# Shaping a minibinder for YdeE

The target is YdeE from Bacteroidota, a predicted transcriptional regulator with an AraC-type DNA-binding domain. The sequence used here may cover just one domain of the protein.

Target sequence: MPSATFAGFHLAGLKLKDKTTNANGRSGIDCGNHWQAFEKGNYAERIHEKVNDDIYAVYFEYEGDHTQPYSYFIGCLVKEAASVPGDMDHLFIPAGEYRHIVARGTMPDCVAGEWKKIWKSDLERGYRYDFEVYDERSRDWSDATVDIYLS

Starting minibinder, 85 residues: NDDDDLPDVSEKEKKEINKKAVKLLMKSGDRIAWYKFALLYQRPNEYSKKFFREVAKAKNPKDVVAITNKLFEELQKRVDEDEKN

This is the structural model for those sequences.
Amino acid sequence: MPSATFAGFHLAGLKLKDKTTNANGRSGIDCGNHWQAFEKGNYAERIHEKVNDDIYAVYFEYEGDHTQPYSYFIGCLVKEAASVPGDMDHLFIPAGEYRHIVARGTMPDCVAGEWKKIWKSDLERGYRYDFEVYDERSRDWSDATVDIYLS
Amino acid sequence: NDDDDLPDVSEKEKKEINKKAVKLLMKSGDRIAWYKFALLYQRPNEYSKKFFREVAKAKNPKDVVAITNKLFEELQKRVDEDEKN
């Protein structure tokens, strides 16, 4: 499985207030409401020092495997913690090697399908920081490309 | 309830409905509706078969957005109710 090496990086954005779970559809509602809040609040445009327009969706602070509670964050890349606006949250993604999966196809199926494969796989996962990167290739939902990174 | 009597929607049918609906959602420019749609799409048939049946009939961007918003509100109520029990 391909890997990508990151030097460690900073995100400015919005942390979901409470941990969520995949059980009973809860994460679908919590994460969906979080994306709606991020969009309605124009948070990406308010991050004036963002490196680019890519959006990161991060799953972290897992209490176990994917069946247990975790934290969620949506934001943009910034060069340093000081670049995070005072009314937003900061998240640091550690340096390291991340497994790299490319989701391609019609949204939301292409991303959801890759997660289903990951959950059914025997892939050894650390359950530290997992994230999706939404760049310009994700804008056409009928033919999207989304990068998924696993630690 | 009438929703419980609806036939399940196959994975093949869901994908075909999604391809058409996504084009209408993109034309609408309503990114909030896009996120709601994605969440409804991923629900098991128990929660989503009514949504798929209604969305399959949508012929324009306004209809797909309205259906998505309505069914998302219904989903929210069901999940909130189930968590109390």

The site includes a helical stretch of the target from R26 to K40, the adjoining loop residues N24 and G25, and patches around P108 and W141. All structures and binding outcomes here come from computation, and none has been measured.

Each trial alters the parent sequence, meaning the best design so far. Residues belong to the binder unless marked as the target's.

## 1. Y35V

What happens when Y35V puts valine in place of a helix 2 tyrosine?

Result: Predicted affinity is about the same. Tyrosine rests against target W35 and E39, while valine meets target G32 and W35. New contacts elsewhere, including a salt bridge from E11 to target K116, may offset losing the ring.

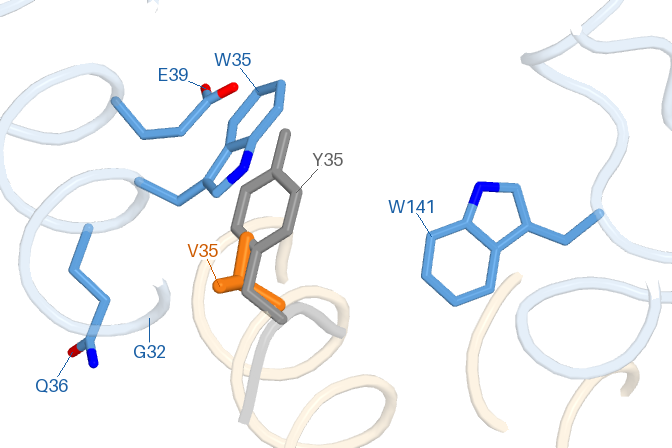
Y35V near target G32, W35 and E39, with the old side chain gray, the new one orange and target residues blue. Here and below, any dashes link polar atoms that lie close in one sampled model; the text follows the consensus of the predictions, so the two can differ.

## 2. K36A

How does the design respond to K36A, which shortens a helix 2 side chain?

Result: Computed binding holds steady. Lysine lies against target Q36, which alanine hardly reaches, but I32 gains a backbone hydrogen bond to that residue. The lysine appears dispensable.

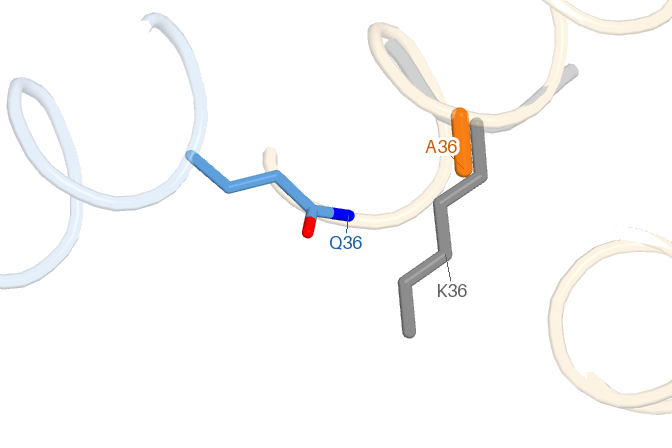
K36A beside target Q36.

## 3. K15R and Q76H

What follows from pairing K15R in helix 1 with Q76H in helix 4?

Result: The pair roughly matches the parent sequence in silico. Arginine makes fuller contact with target D109, as histidine does with target I29. Salt bridges also appear elsewhere, so added contacts alone do not guarantee a better prediction.

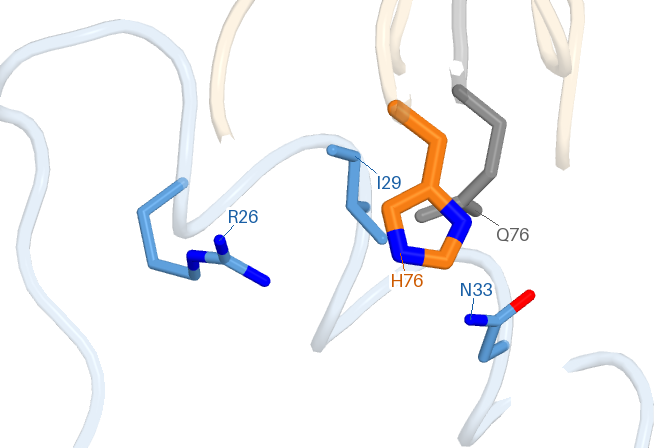
Q76H with target R26, I29 and N33.

## 4. R31N and W34M

Where do R31N and W34M, both in helix 2, take the design?

Result: Predicted affinity is higher, and both substitutions enter the parent sequence. Asparagine replaces arginine's salt bridge to target E39 with a hydrogen bond, while methionine takes over tryptophan's contact with target W141. The smaller side chains may fit more comfortably, but neither can be credited separately.

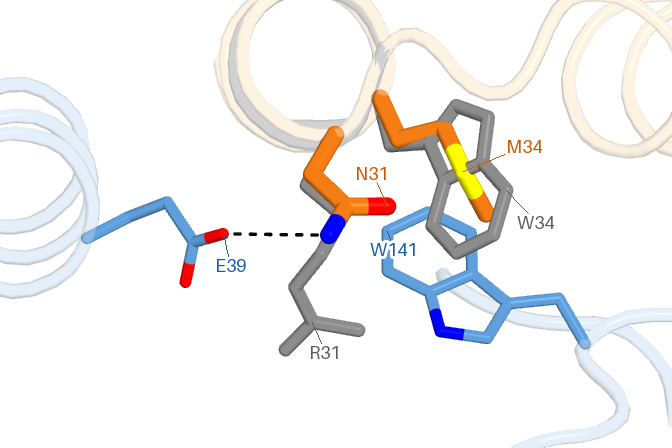
R31N and W34M with target E39 and W141.

## 5. I32T and F72Y

What if I32T in helix 2 and F72Y in helix 4 each introduce a hydroxyl group?

Result: The pair is predicted to impair binding and is dropped. Isoleucine spans target Q36, E39 and K40, whereas threonine only grazes target Q36. Tyrosine adds hydrogen bonds to target N33 and Q36. Lost packing may outweigh those bonds, although either substitution could be responsible.

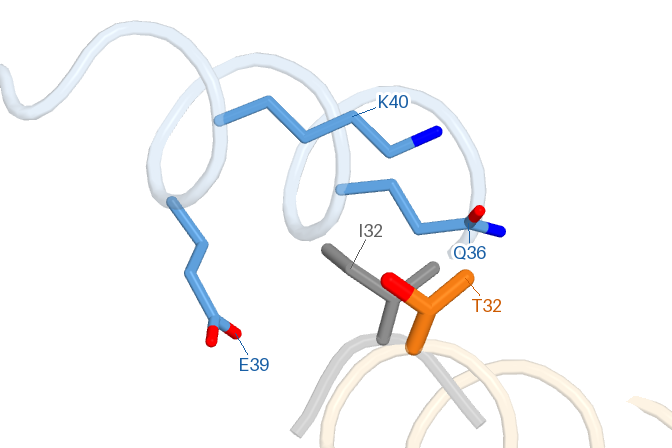
I32T alongside target Q36, E39 and K40.

## 6. L39G

What does removing a helix 2 side chain through L39G do?

Result: Computed binding goes up sharply, and L39G is carried forward. Leucine presses against target G28, I29 and G32, while glycine makes little contact. Meanwhile, Y35 gains a hydrogen bond to target E39, and Y41 reaches target A112. Glycine usually costs helix stability, but the target's own glycines allow a close approach here, and leucine plausibly holds the helices apart.

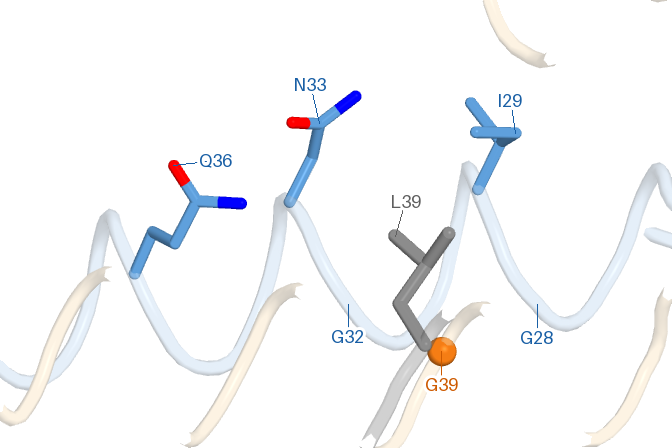
L39G facing target G28, I29 and G32.

## 7. R43Q

Does R43Q, which removes a charge from the loop after helix 2, shift the prediction?

Result: Expected affinity hardly moves, so the parent sequence stands. Arginine only brushes target G25, whereas glutamine hydrogen-bonds to its backbone. Gains and losses elsewhere may cancel: E11 pairs with target K116, but P44 leaves target N24.

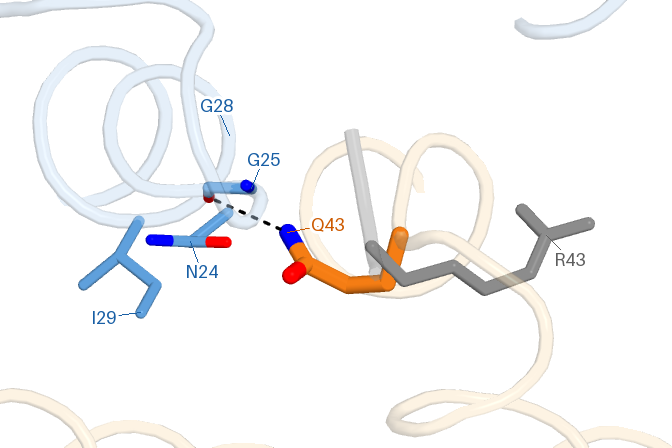
R43Q near target N24 and G25.

## 8. Y41F and L75G

How does Y41F in helix 2 fare alongside L75G in helix 4?

Result: The variant performs much like the parent sequence in silico. Phenylalanine keeps the contacts with target P108 and D109 but loses target A112, and glycine largely gives up target I29. Neither the hydroxyl nor the leucine seems essential.

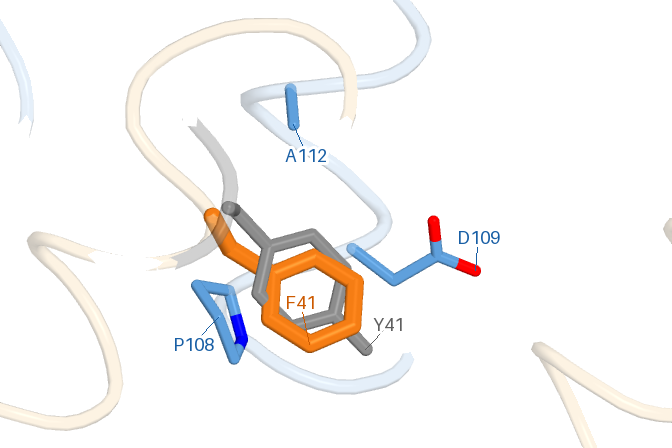
Y41F with target P108, D109 and A112.

## 9. P44Y and F72I

What comes of combining P44Y, in the loop after helix 2, with F72I in helix 4?

Result: Predicted affinity is far lower, and neither substitution is kept. Proline sits against target N24 and G25, and phenylalanine against target I29 and N33; neither replacement holds a stable contact. Losing proline's rigidity, the aromatic packing or both could explain the fall.

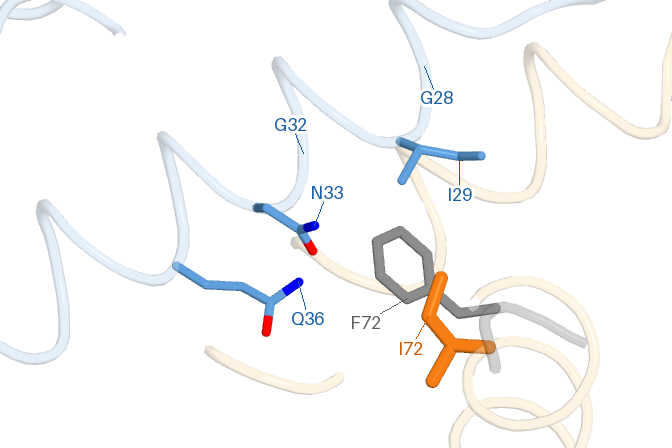
F72I near target I29, N33 and Q36.

## 10. L75T

What is the effect of L75T, which puts a small polar residue in helix 4?

Result: Computed binding is essentially unchanged, and leucine stays. Threonine still touches target I29, suggesting that this contact does not need a large hydrophobic side chain.

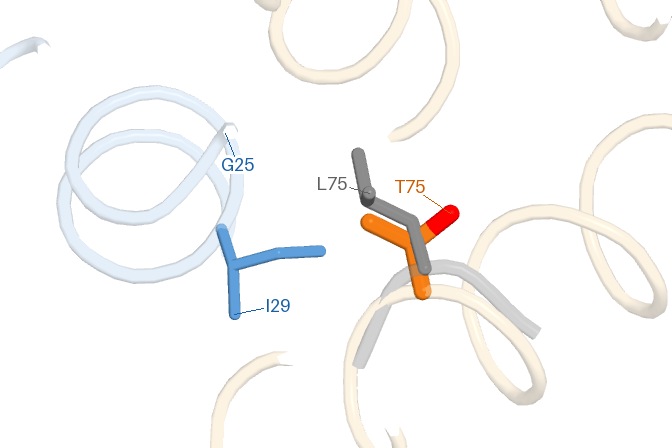
L75T beside target G25 and I29.

## 11. D82L

What happens when D82L swaps an acid for a hydrophobic residue late in helix 4?

Result: No clear change in affinity is predicted. Leucine settles against target N24, which aspartate scarcely touches. A nonpolar contact with this polar loop residue probably offers little.

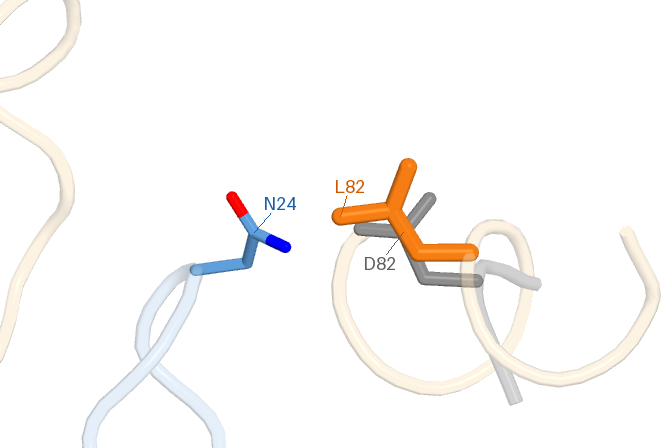
D82L next to target N24.

## 12. M34R

How does M34R, adding a positive charge to helix 2, compare?

Result: It is about level with the parent sequence in silico. Arginine lies against target W141, as methionine and tryptophan do, perhaps using its long hydrocarbon stem. Nearby, M26 loses contact with target D140.

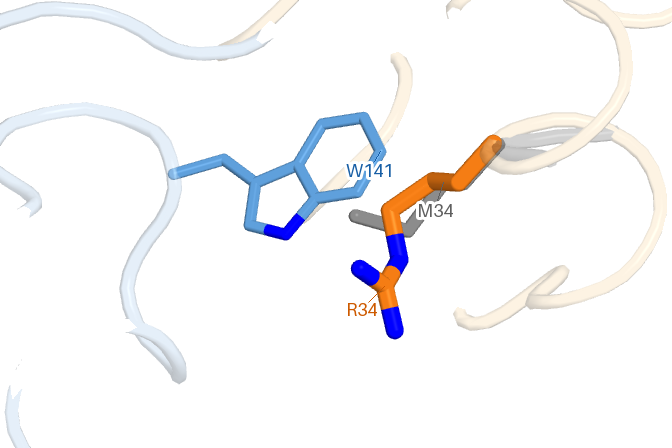
M34R beside target W141.

## 13. N18K and A38Y

What do N18K in helix 1 and A38Y in helix 2 do together?

Result: They are expected to reduce affinity greatly and are discarded. Lysine turns a glancing contact with target D109 into a salt bridge. Alanine touches only target P108, while tyrosine also reaches target W35, M107 and W141. Yet Y35 loses its hydrogen bond to target E39, and Q42 and P44 lose contacts too. The bulky ring may wedge helix 2 out of place, though its effect cannot be separated from lysine's.

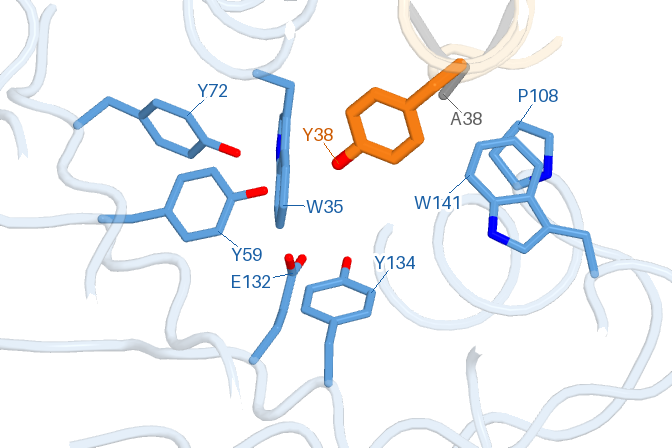
A38Y among target residues including W35, P108 and W141.

## 14. R43Q and L75T

R43Q in the loop and L75T in helix 4 each change little alone, so what happens with both?

Result: The pair is predicted to improve binding and joins the parent sequence. Glutamine again hydrogen-bonds to the backbone of target G25, while threonine now only skims target I29. Less bulk at position 75 may help the loop settle, but the contacts closely resemble those of R43Q alone and do not fully explain the gain.

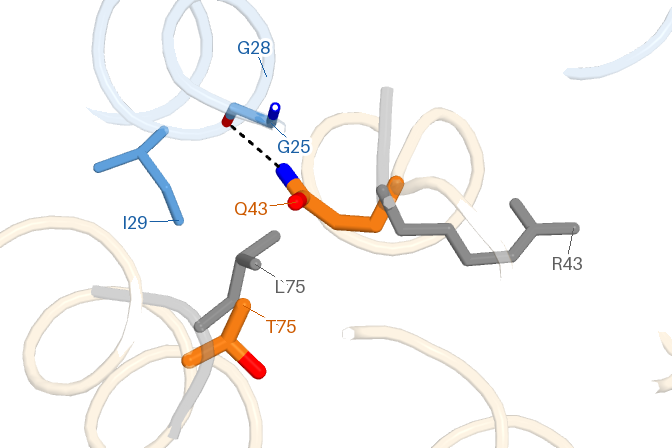
R43Q and L75T with target G25, G28 and I29.

## 15. M26N

What does M26N, a shorter and more polar choice in helix 1, bring?

Result: Predicted affinity stays about level, and methionine is retained. Its packing against target D140 and W141 gives way to asparagine's hydrogen bond with target D140, apparently an even trade.

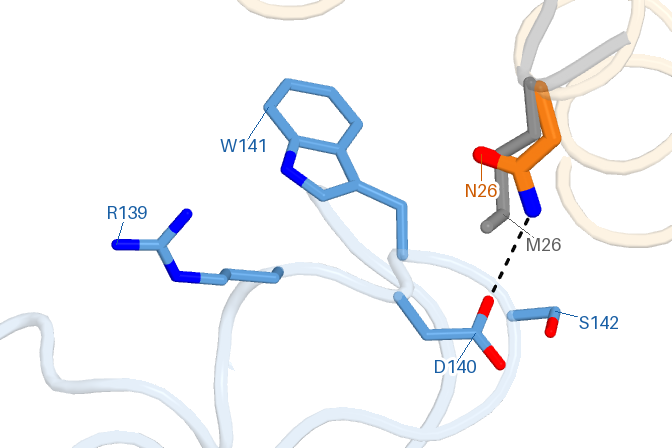
M26N near target D140 and W141.

## 16. M26H

How does a ring behave at the same position, with M26H?

Result: Computed binding is similar, leaving the parent sequence in place. Histidine preserves the contacts with target D140 and W141 and adds a hydrogen bond to the latter's backbone. That bond may merely repay the cost of displacing water.

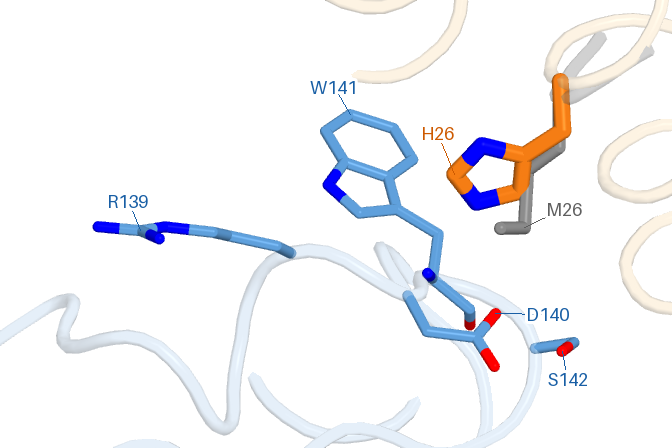
M26H near target D140 and W141.

## What YdeE asks of a binder

The best design carries R31N, W34M, L39G, R43Q and L75T. It far outperforms the starting design in silico, and its interface is predicted with confidence.

Final sequence: NDDDDLPDVSEKEKKEINKKAVKLLMKSGDNIAMYKFAGLYQQPNEYSKKFFREVAKAKNPKDVVAITNKLFEETQKRVDEDEKN

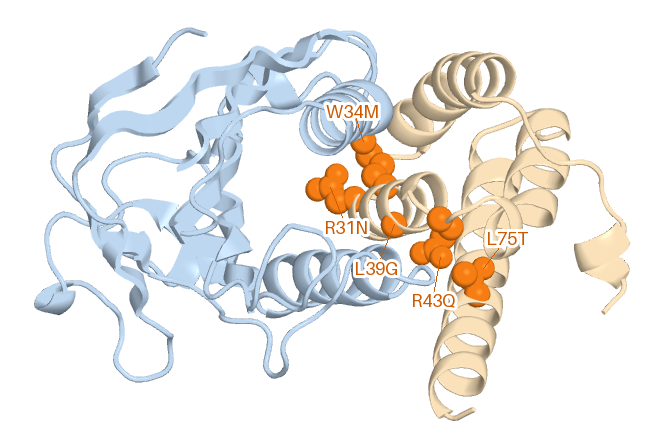
The final complex, with the target pale blue, the binder pale orange and side chains that differ from the start as orange spheres.

In the model, helix 2 forms the center of the interface. N31, I32 and Y35 gather around target E39, M34 meets target W141, and F37, A38 and Y41 cover target P108. On one flank, V22 and M26 also contact target W141. On the other, F72, Q76 and V79 surround target I29. Salt bridges to target R26, D109 and K116 complete the interface.

The predictions most clearly favor glycine over leucine at position 39, opposite the target's helical glycines. They also favor two pairings: a short hydrogen-bonding asparagine at 31 with a flexible methionine at 34, and a backbone-binding glutamine at 43 with a small threonine at 75. Positions 26, 35, 36, 41 and 82 tolerate the alternatives tried.

Although the evidence comes from paired substitutions, the predictions favor keeping a hydrophobic isoleucine at 32, a small alanine at 38, proline at 44, phenylalanine at 72 and asparagine at 18. They argue against crowding the face of helix 2 or giving up established packing, even when new hydrogen bonds or salt bridges come in exchange.